User: The target is a bacterial aldoketomutase: MKYLHTMVRVTDVEASLKFYCEGLGLQEVRRTDNEKGRFTLIFLRAPGDEGGEVELTYNWDPEVYTGGRNFGHLAYRVADIYALCQHLQDLGVVINRPPRDGHMAFVRSPDGISVELIQDGTLPPQEPWASMPNTGSW

The starting binder is a nanobody: QVQLVESGGGLVQPGGRLRLSCAASGFTSRILTMQWYRQSPGTERELVAAILLSFGYADYGDSVKGRFTISRDNAKTTVYLEMNSLKPEDTATYYCSAWTRTNEYWGRGTQVTVSS

The two are predicted to dock like this:
Amino acid sequence: MKYLHTMVRVTDVEASLKFYCEGLGLQEVRRTDNEKGRFTLIFLRAPGDEGGEVELTYNWDPEVYTGGRNFGHLAYRVADIYALCQHLQDLGVVINRPPRDGHMAFVRSPDGISVELIQDGTLPPQEPWASMPNTGSW
Amino acid sequence: QVQLVESGGGLVQPGGRLRLSCAASGFTSRILTMQWYRQSPGTERELVAAILLSFGYADYGDSVKGRFTISRDNAKTTVYLEMNSLKPEDTATYYCSAWTRTNEYWGRGTQVTVSS
Repeated sequence: MKYLHTMVRVTDVEASLKFYCEGLGLQEVRRTDNEKGRFTLIFLRAPGDEGGEVELTYNWDPEVYTGGRNFGHLAYRVADIYALCQHLQDLGVVINRPPRDGHMAFVRSPDGISVELIQDGTLPPQEPWASMPNTGSW
Repeated sequence: QVQLVESGGGLVQPGGRLRLSCAASGFTSRILTMQWYRQSPGTERELVAAILLSFGYADYGDSVKGRFTISRDNAKTTVYLEMNSLKPEDTATYYCSAWTRTNEYWGRGTQVTVSS
């Protein structure tokens, strides 16, 4: 058995690609339009990651999506959680749970998909993150 | 015409150092990330390092962490790989790659040989 991907739905392809690609550094590896089904699929992968992909599904007919209580989050191991959180913040992404201990943070996609960032190895606590309050939910 | 040109490979003794360069030219779309991959005969290609060009955020393969450093010069659209404390197992062809939002591009590779 081999894990392939997790699918999430998106309402705005360009906003989503800004978050996942420019923000998180994921790469679009393939894209498919389905005229009969009236949707677009976009598959994203971290550089060098053979373990799985995120599938973005854009339904051409407008919808409103809610997360519900059951779905949790995506997670990525990252090389420098402070640098990445600063970059995301500079792009206008809210840091819902800041990396106060240098270990873990949460952000959300434009459609509210929760993403956990986990520091590879250890970093000491660092300002401004160590004193930063939570914003919203994750 | 889109090009990625690697340089700086060669023969070096164990414990030595090398600096690889990858110059990108002819791109009409914004490059988001650039990477170094390597491949030895009979093995699968492995990620060595990646860099997000807009910010300089870098990530590394486990086997090279602490020894290799990726960096960028956005004015020249060039990335570098500083390789220190080289080991015989670092012997490989090193490939540069670049990703725009929708396309992947590869260089021809440069050979690095670590041997006495």

Where does it sit?

Expert: Numbering each chain sequentially, binder Arg30 and Arg101 form salt bridges with target Glu22 and Glu14, respectively. Binder Trp99 meets the target strand at Gln27, while CDR2 covers target Gly25 and the stretch from Ala79 to His87. All structures and binding effects here are computed rather than measured, and may be mistaken.

User: Would p.Phe55Thr with p.Thr102Ile change binding?

Expert: Yes, predicted binding is far weaker. Binder Phe55 in CDR2 rests against target Ala83 and His87, while Thr102 in CDR3 only grazes target Glu28. The edited design has no reliable pose, so neither edit can be singled out.

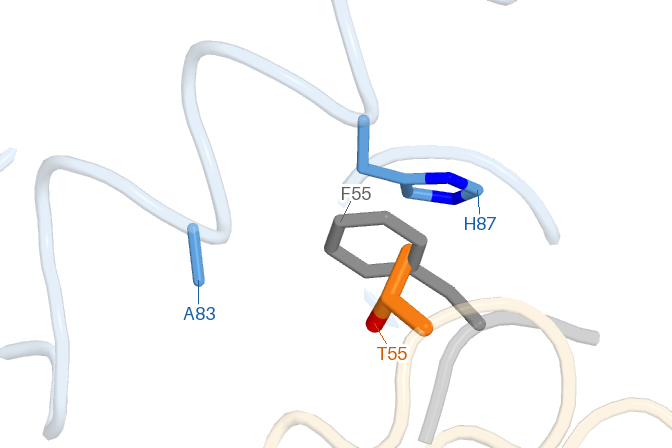
p.Phe55Thr near target Ala83 and His87, with the old side chain gray, the new orange and target residues blue. These views use one predicted model apiece and draw its polar contacts as dashes; the text goes by what most predictions agree on, which may be fewer bonds.

User: Is p.Leu52Met likely to hurt the interaction?

Expert: No, it is predicted to help greatly, giving the best design so far. In CDR2, leucine contacts target Gly25, whereas methionine also reaches Leu24, perhaps because its flexible chain fits more closely. Binder Tyr57 loses contact with target Leu84.

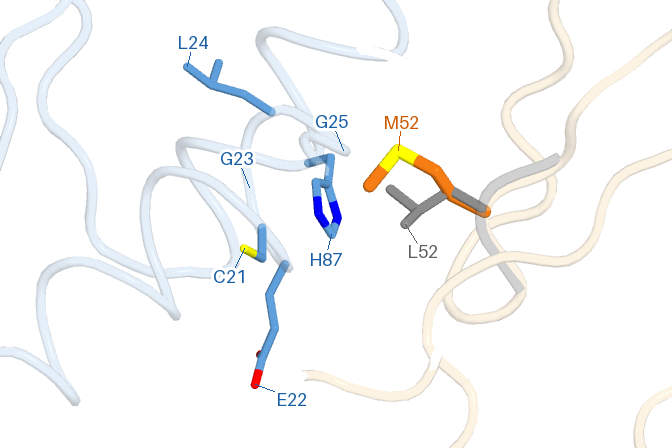
p.Leu52Met near target Leu24 and Gly25.

User: True or false: adding p.Leu32Ile, p.Asp59Glu and p.Glu104Asp would favor binding.

Expert: True, as modelled, and all three carry forward. The longer Glu59 in CDR2 gains a hydrogen bond to the target's Ala79 backbone, and binder Tyr57 gains one to the Asp80 backbone. Ile32 in CDR1 keeps target Glu22 but loses Cys21, and binder position 104 has no steady contact either way. The new bonds may explain the gain, though no edit is isolated.

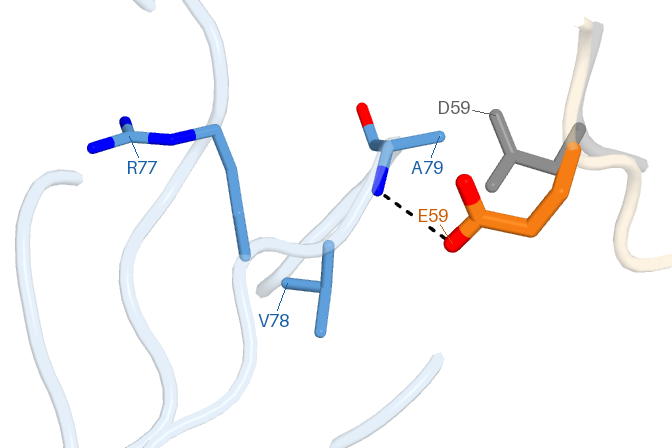
p.Asp59Glu near target Arg77, Val78 and Ala79.

User: Is p.Ser54His with p.Trp99Leu predicted to strengthen or weaken binding?

Expert: To weaken it severely. Trp99 in CDR3 lies against target Cys21, Gln27 and Glu28, while Ser54 in CDR2 just brushes target His87. Losing the broad ring is a plausible cause, but there is no dependable new pose to confirm it.

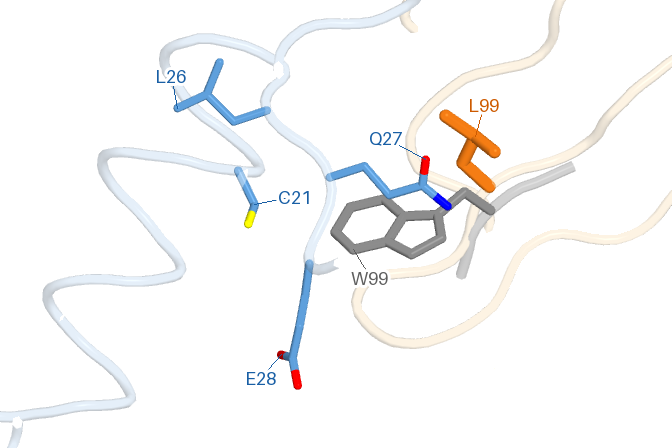
p.Trp99Leu near target Cys21, Gln27 and Glu28.

User: Is p.Ser54Gly neutral for binding?

Expert: No, it is predicted to be detrimental. The light touch on target His87 disappears, binder Met52 loses target Glu22, and binder Phe55 picks up target Asp90 and Leu91. Binder Asp62 also nears the like-charged target Asp120. Serine may help position the loop.

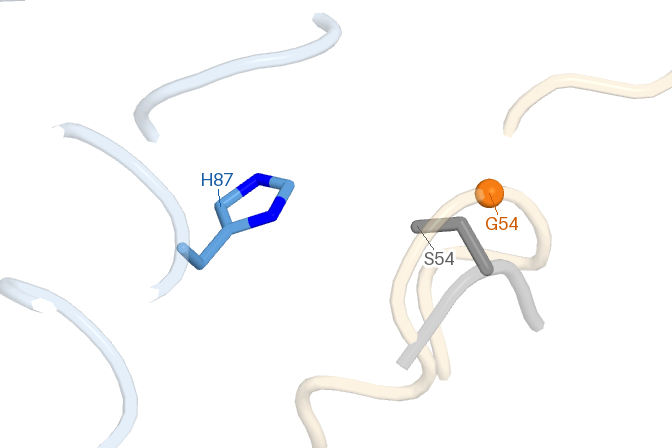
p.Ser54Gly near target His87.

User: Would p.Ile32Leu with p.Ser54Leu bind differently from the best design so far?

Expert: Yes, more weakly in the prediction. Binder position 32 contacts target Glu22 either way, while Leu54 skims target Leu91 instead of His87. Binder Met52 trades target Glu22 for His87, and Phe55 again reaches target Asp90 and Leu91, suggesting a similar shift of CDR2.

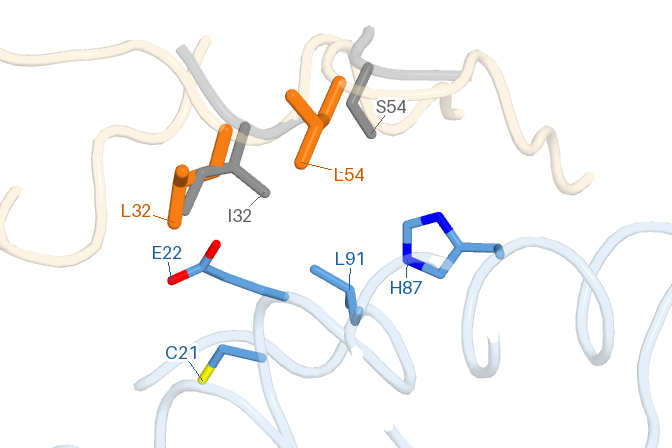
p.Ile32Leu and p.Ser54Leu near target Glu22, His87 and Leu91.

User: Is p.Thr33Asp with p.Ala50Arg likely to hurt?

Expert: No, predicted binding stays about the same, and neither is kept. Binder Arg50 retains target Pro47 and adds a hydrogen bond to the Gly25 backbone, while position 33 remains marginal. Losses elsewhere may offset this, including binder Tyr57's bond to target Asp80.

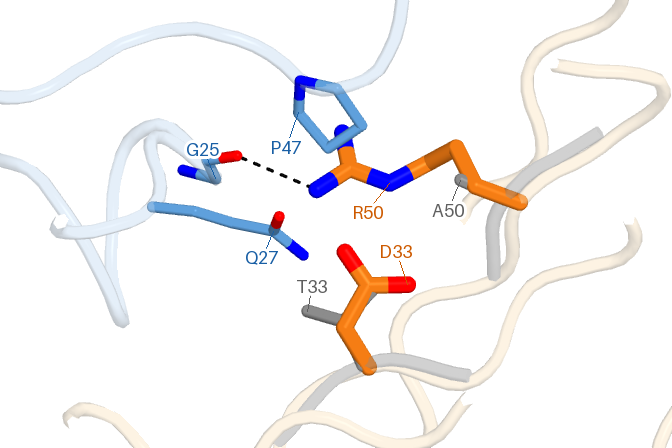
p.Ala50Arg and p.Thr33Asp near target Gly25, Gln27 and Pro47.

User: True or false: p.Phe55Gln with p.Tyr57Leu would favor binding.

Expert: False; the prediction is far worse, with no trustworthy pose. Binder Phe55 contacts target His87, while Tyr57 hydrogen-bonds to the target backbone at Ala79 and Asp80 and leans on Ala83 and Leu84. Leucine lacks both ring and hydroxyl, a likely cost, although the glutamine may contribute.

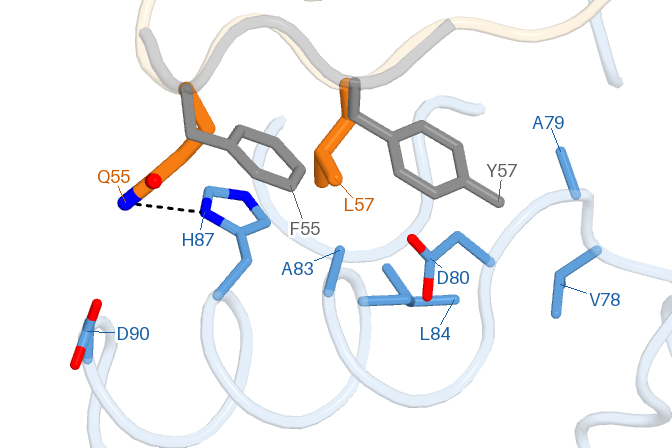
p.Tyr57Leu and p.Phe55Gln near target Ala79, Asp80 and His87.

User: Do p.Arg30Tyr, p.Met52Val and p.Arg101Ile together strengthen or weaken binding?

Expert: They are predicted to weaken it sharply, leaving no credible pose. All three original binder residues contact target Glu22, the arginines through salt bridges, and Arg101 also bridges to target Glu14. Removing both charges while shortening position 52 may leave this acidic helix poorly held.

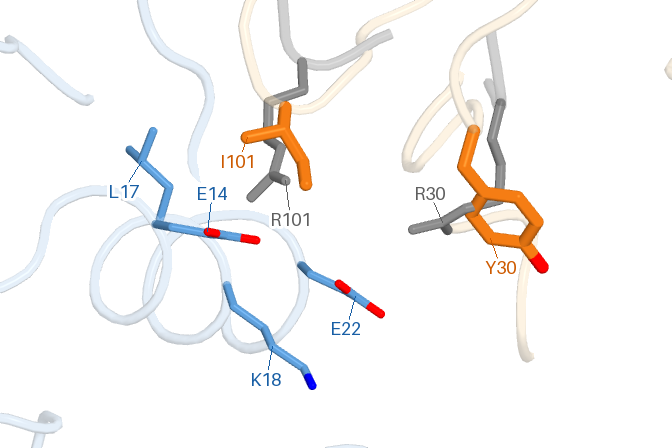
p.Arg101Ile and p.Arg30Tyr near target Glu14, Leu17 and Glu22.

User: Is p.Asn103Ser a neutral edit?

Expert: Yes, it is predicted to be essentially neutral, and is not kept. Neither side chain at this CDR3 position touches the target steadily. Binder Asp62 approaches target Asp120 without evident cost.

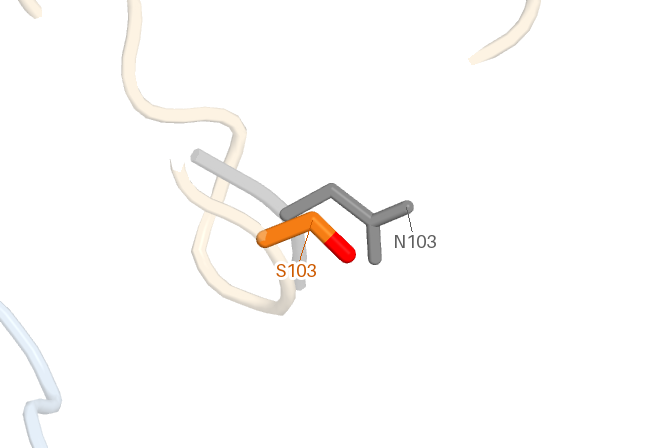
p.Asn103Ser, with no target residue close enough to draw.

User: Would p.Phe55Tyr with p.Thr102Gly alter binding?

Expert: Yes, modelled binding is weaker. Either ring at binder position 55 rests on target His87, and Gly102 adds only a faint touch on target Glu28. The contacts offer no clear explanation.

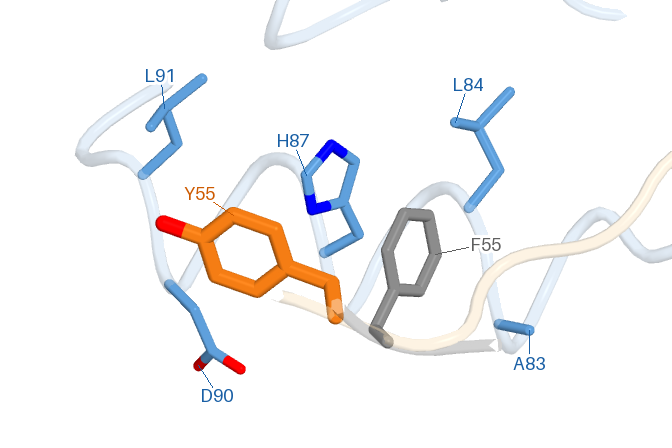
p.Phe55Tyr near target Ala83, His87 and Leu91.

User: Is p.Ala58Met with p.Trp99Asn likely to harm the interaction?

Expert: Yes, the predicted harm is large. Binder Asn99 hydrogen-bonds to target Gln27 but gives up tryptophan's contacts with Cys21 and Glu28. Binder position 58 hardly meets target Ala79 either way, and Tyr57 loses its bond to target Asp80. A small polar group seems a poor substitute for the broad ring.

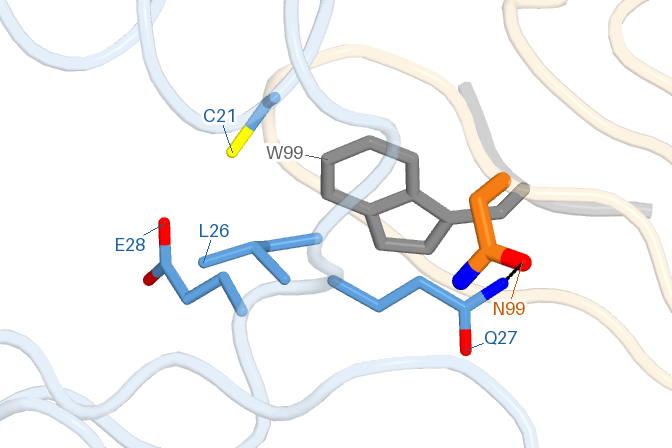
p.Trp99Asn near target Cys21, Gln27 and Glu28.

User: True or false: p.Arg101Gln would favor binding.

Expert: False; it is expected to disfavor binding strongly. Binder Arg101 forms salt bridges with target Glu14 and Glu22 and lies along Leu17. The shorter, uncharged glutamine only grazes target Leu17 and Glu28, so lost charge pairing and lost packing could both matter.

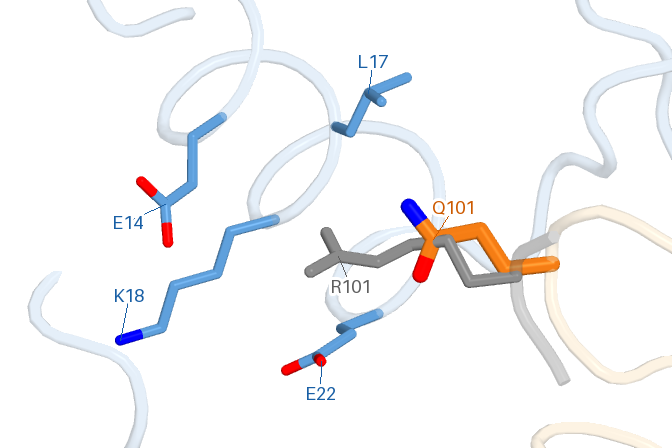
p.Arg101Gln near target Glu14, Leu17 and Glu22.

User: Do p.Ser54Ile, p.Glu59Phe and p.Arg101Lys strengthen or weaken binding?

Expert: They weaken predicted binding greatly. Binder Lys101 keeps both salt bridges but loses the packing on target Leu17. Binder Phe59 exchanges the backbone bond at target Ala79 for contact with Gly25 and Pro47, and position 54 remains peripheral. Preserving the positive charge is apparently insufficient in this combination.

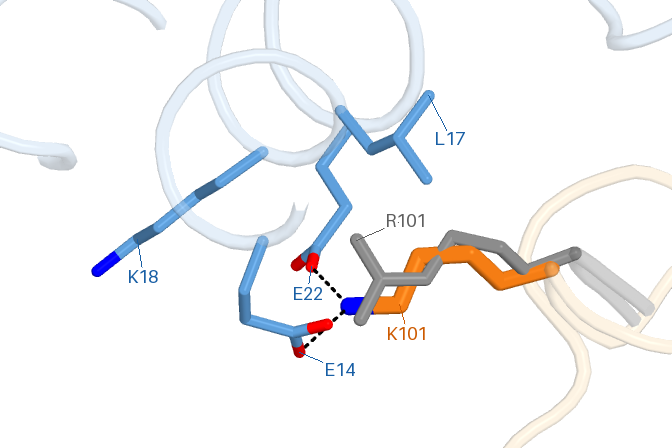
p.Arg101Lys near target Glu14, Leu17 and Glu22.

User: Is p.Met52Phe with p.Glu59Gly neutral?

Expert: No, it is computed to be very detrimental. Binder Phe52 keeps target Gly25 but loses Glu22, and Gly59 loses the hydrogen bond to target Ala79. An ill-fitting ring, the missing bond or both could be responsible.

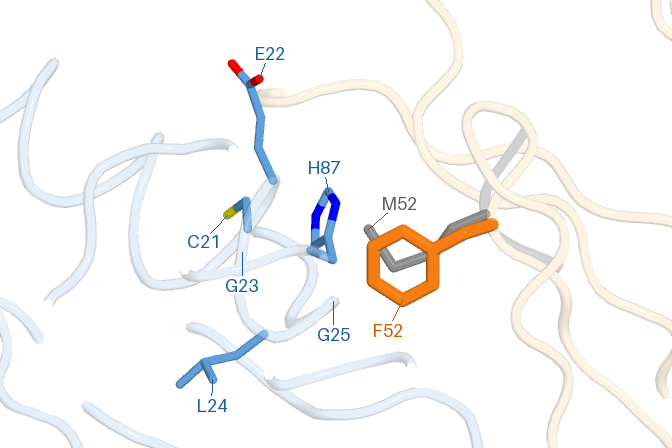
p.Met52Phe near target Glu22, Gly25 and His87.

User: Would p.Met52Ile with p.Phe55Gly change binding?

Expert: Yes, predicted binding is stronger, making this the best design so far. Binder Ile52 keeps target Glu22 and Gly25 and adds His87, which position 55 now scarcely touches. Binder Tyr57 also reaches His87, and binder Thr33 and Ser54 gain hydrogen bonds to target Gln27 and Glu22, respectively, although Arg101 loses its Glu22 bridge. Removing the ring may let CDR2 settle around the branched isoleucine, but the credit belongs to the pair.

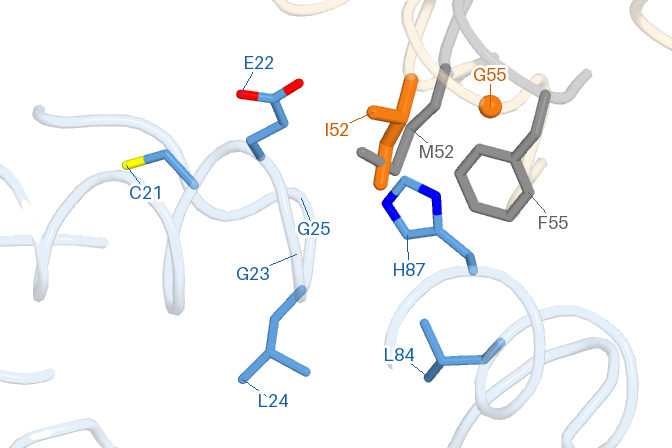
p.Met52Ile and p.Phe55Gly near target Glu22, Gly25 and His87.

User: Is p.Arg30Ser with p.Arg101Tyr likely to hurt?

Expert: No, the predicted interaction is about the same, and the pair is not kept. The salt bridges to target Glu22 and Glu14 vanish, and binder Ser30 makes no steady contact. Binder Tyr101, however, lies against target Leu17 and Cys21, so aromatic packing may compensate.

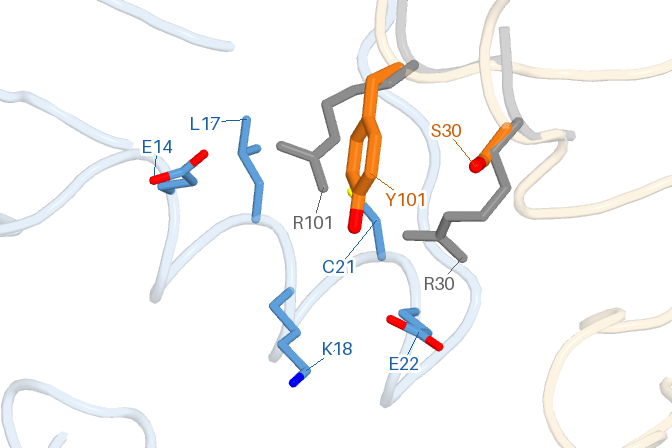
p.Arg101Tyr and p.Arg30Ser near target Glu14, Leu17, Cys21 and Glu22.

User: Which design is best overall?

Expert: The one carrying p.Leu32Ile, p.Leu52Ile, p.Phe55Gly, p.Asp59Glu and p.Glu104Asp relative to the start. It is predicted to bind far better, with a confidently modelled interface.

Its sequence is: QVQLVESGGGLVQPGGRLRLSCAASGFTSRIITMQWYRQSPGTERELVAAIILSGGYAEYGDSVKGRFTISRDNAKTTVYLEMNSLKPEDTATYYCSAWTRTNDYWGRGTQVTVSS

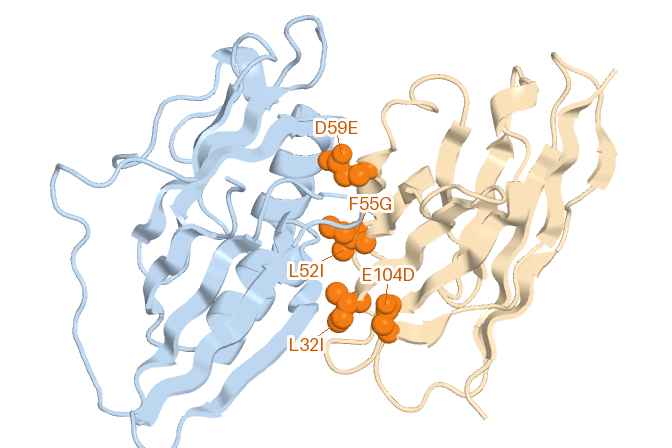
The final complex, with the target pale blue, the binder pale orange and side chains that differ from the start as orange spheres.

User: What does this target want from a binder?

Expert: The predictions favor two aromatic anchors: binder Trp99 against target Cys21, Gln27 and Glu28, and binder Tyr57 along the target's Ala79 to His87 stretch. They also favor binder Glu59 reaching the target's Ala79 backbone, serine at 54, and methionine or isoleucine at 52 over target Gly25, the isoleucine paired with glycine at 55.

Binder position 101 appears to need a side chain that covers target Leu17. Arginine does so while pairing with target Glu14, alongside binder Arg30 on target Glu22, but tyrosine with Ser30 does about as well.

The predictions argue against glutamine at binder position 101 and glycine at 54. Designs that shrink Trp99 or Tyr57, or give up Glu59, also fare much worse, though that evidence comes only from combined edits.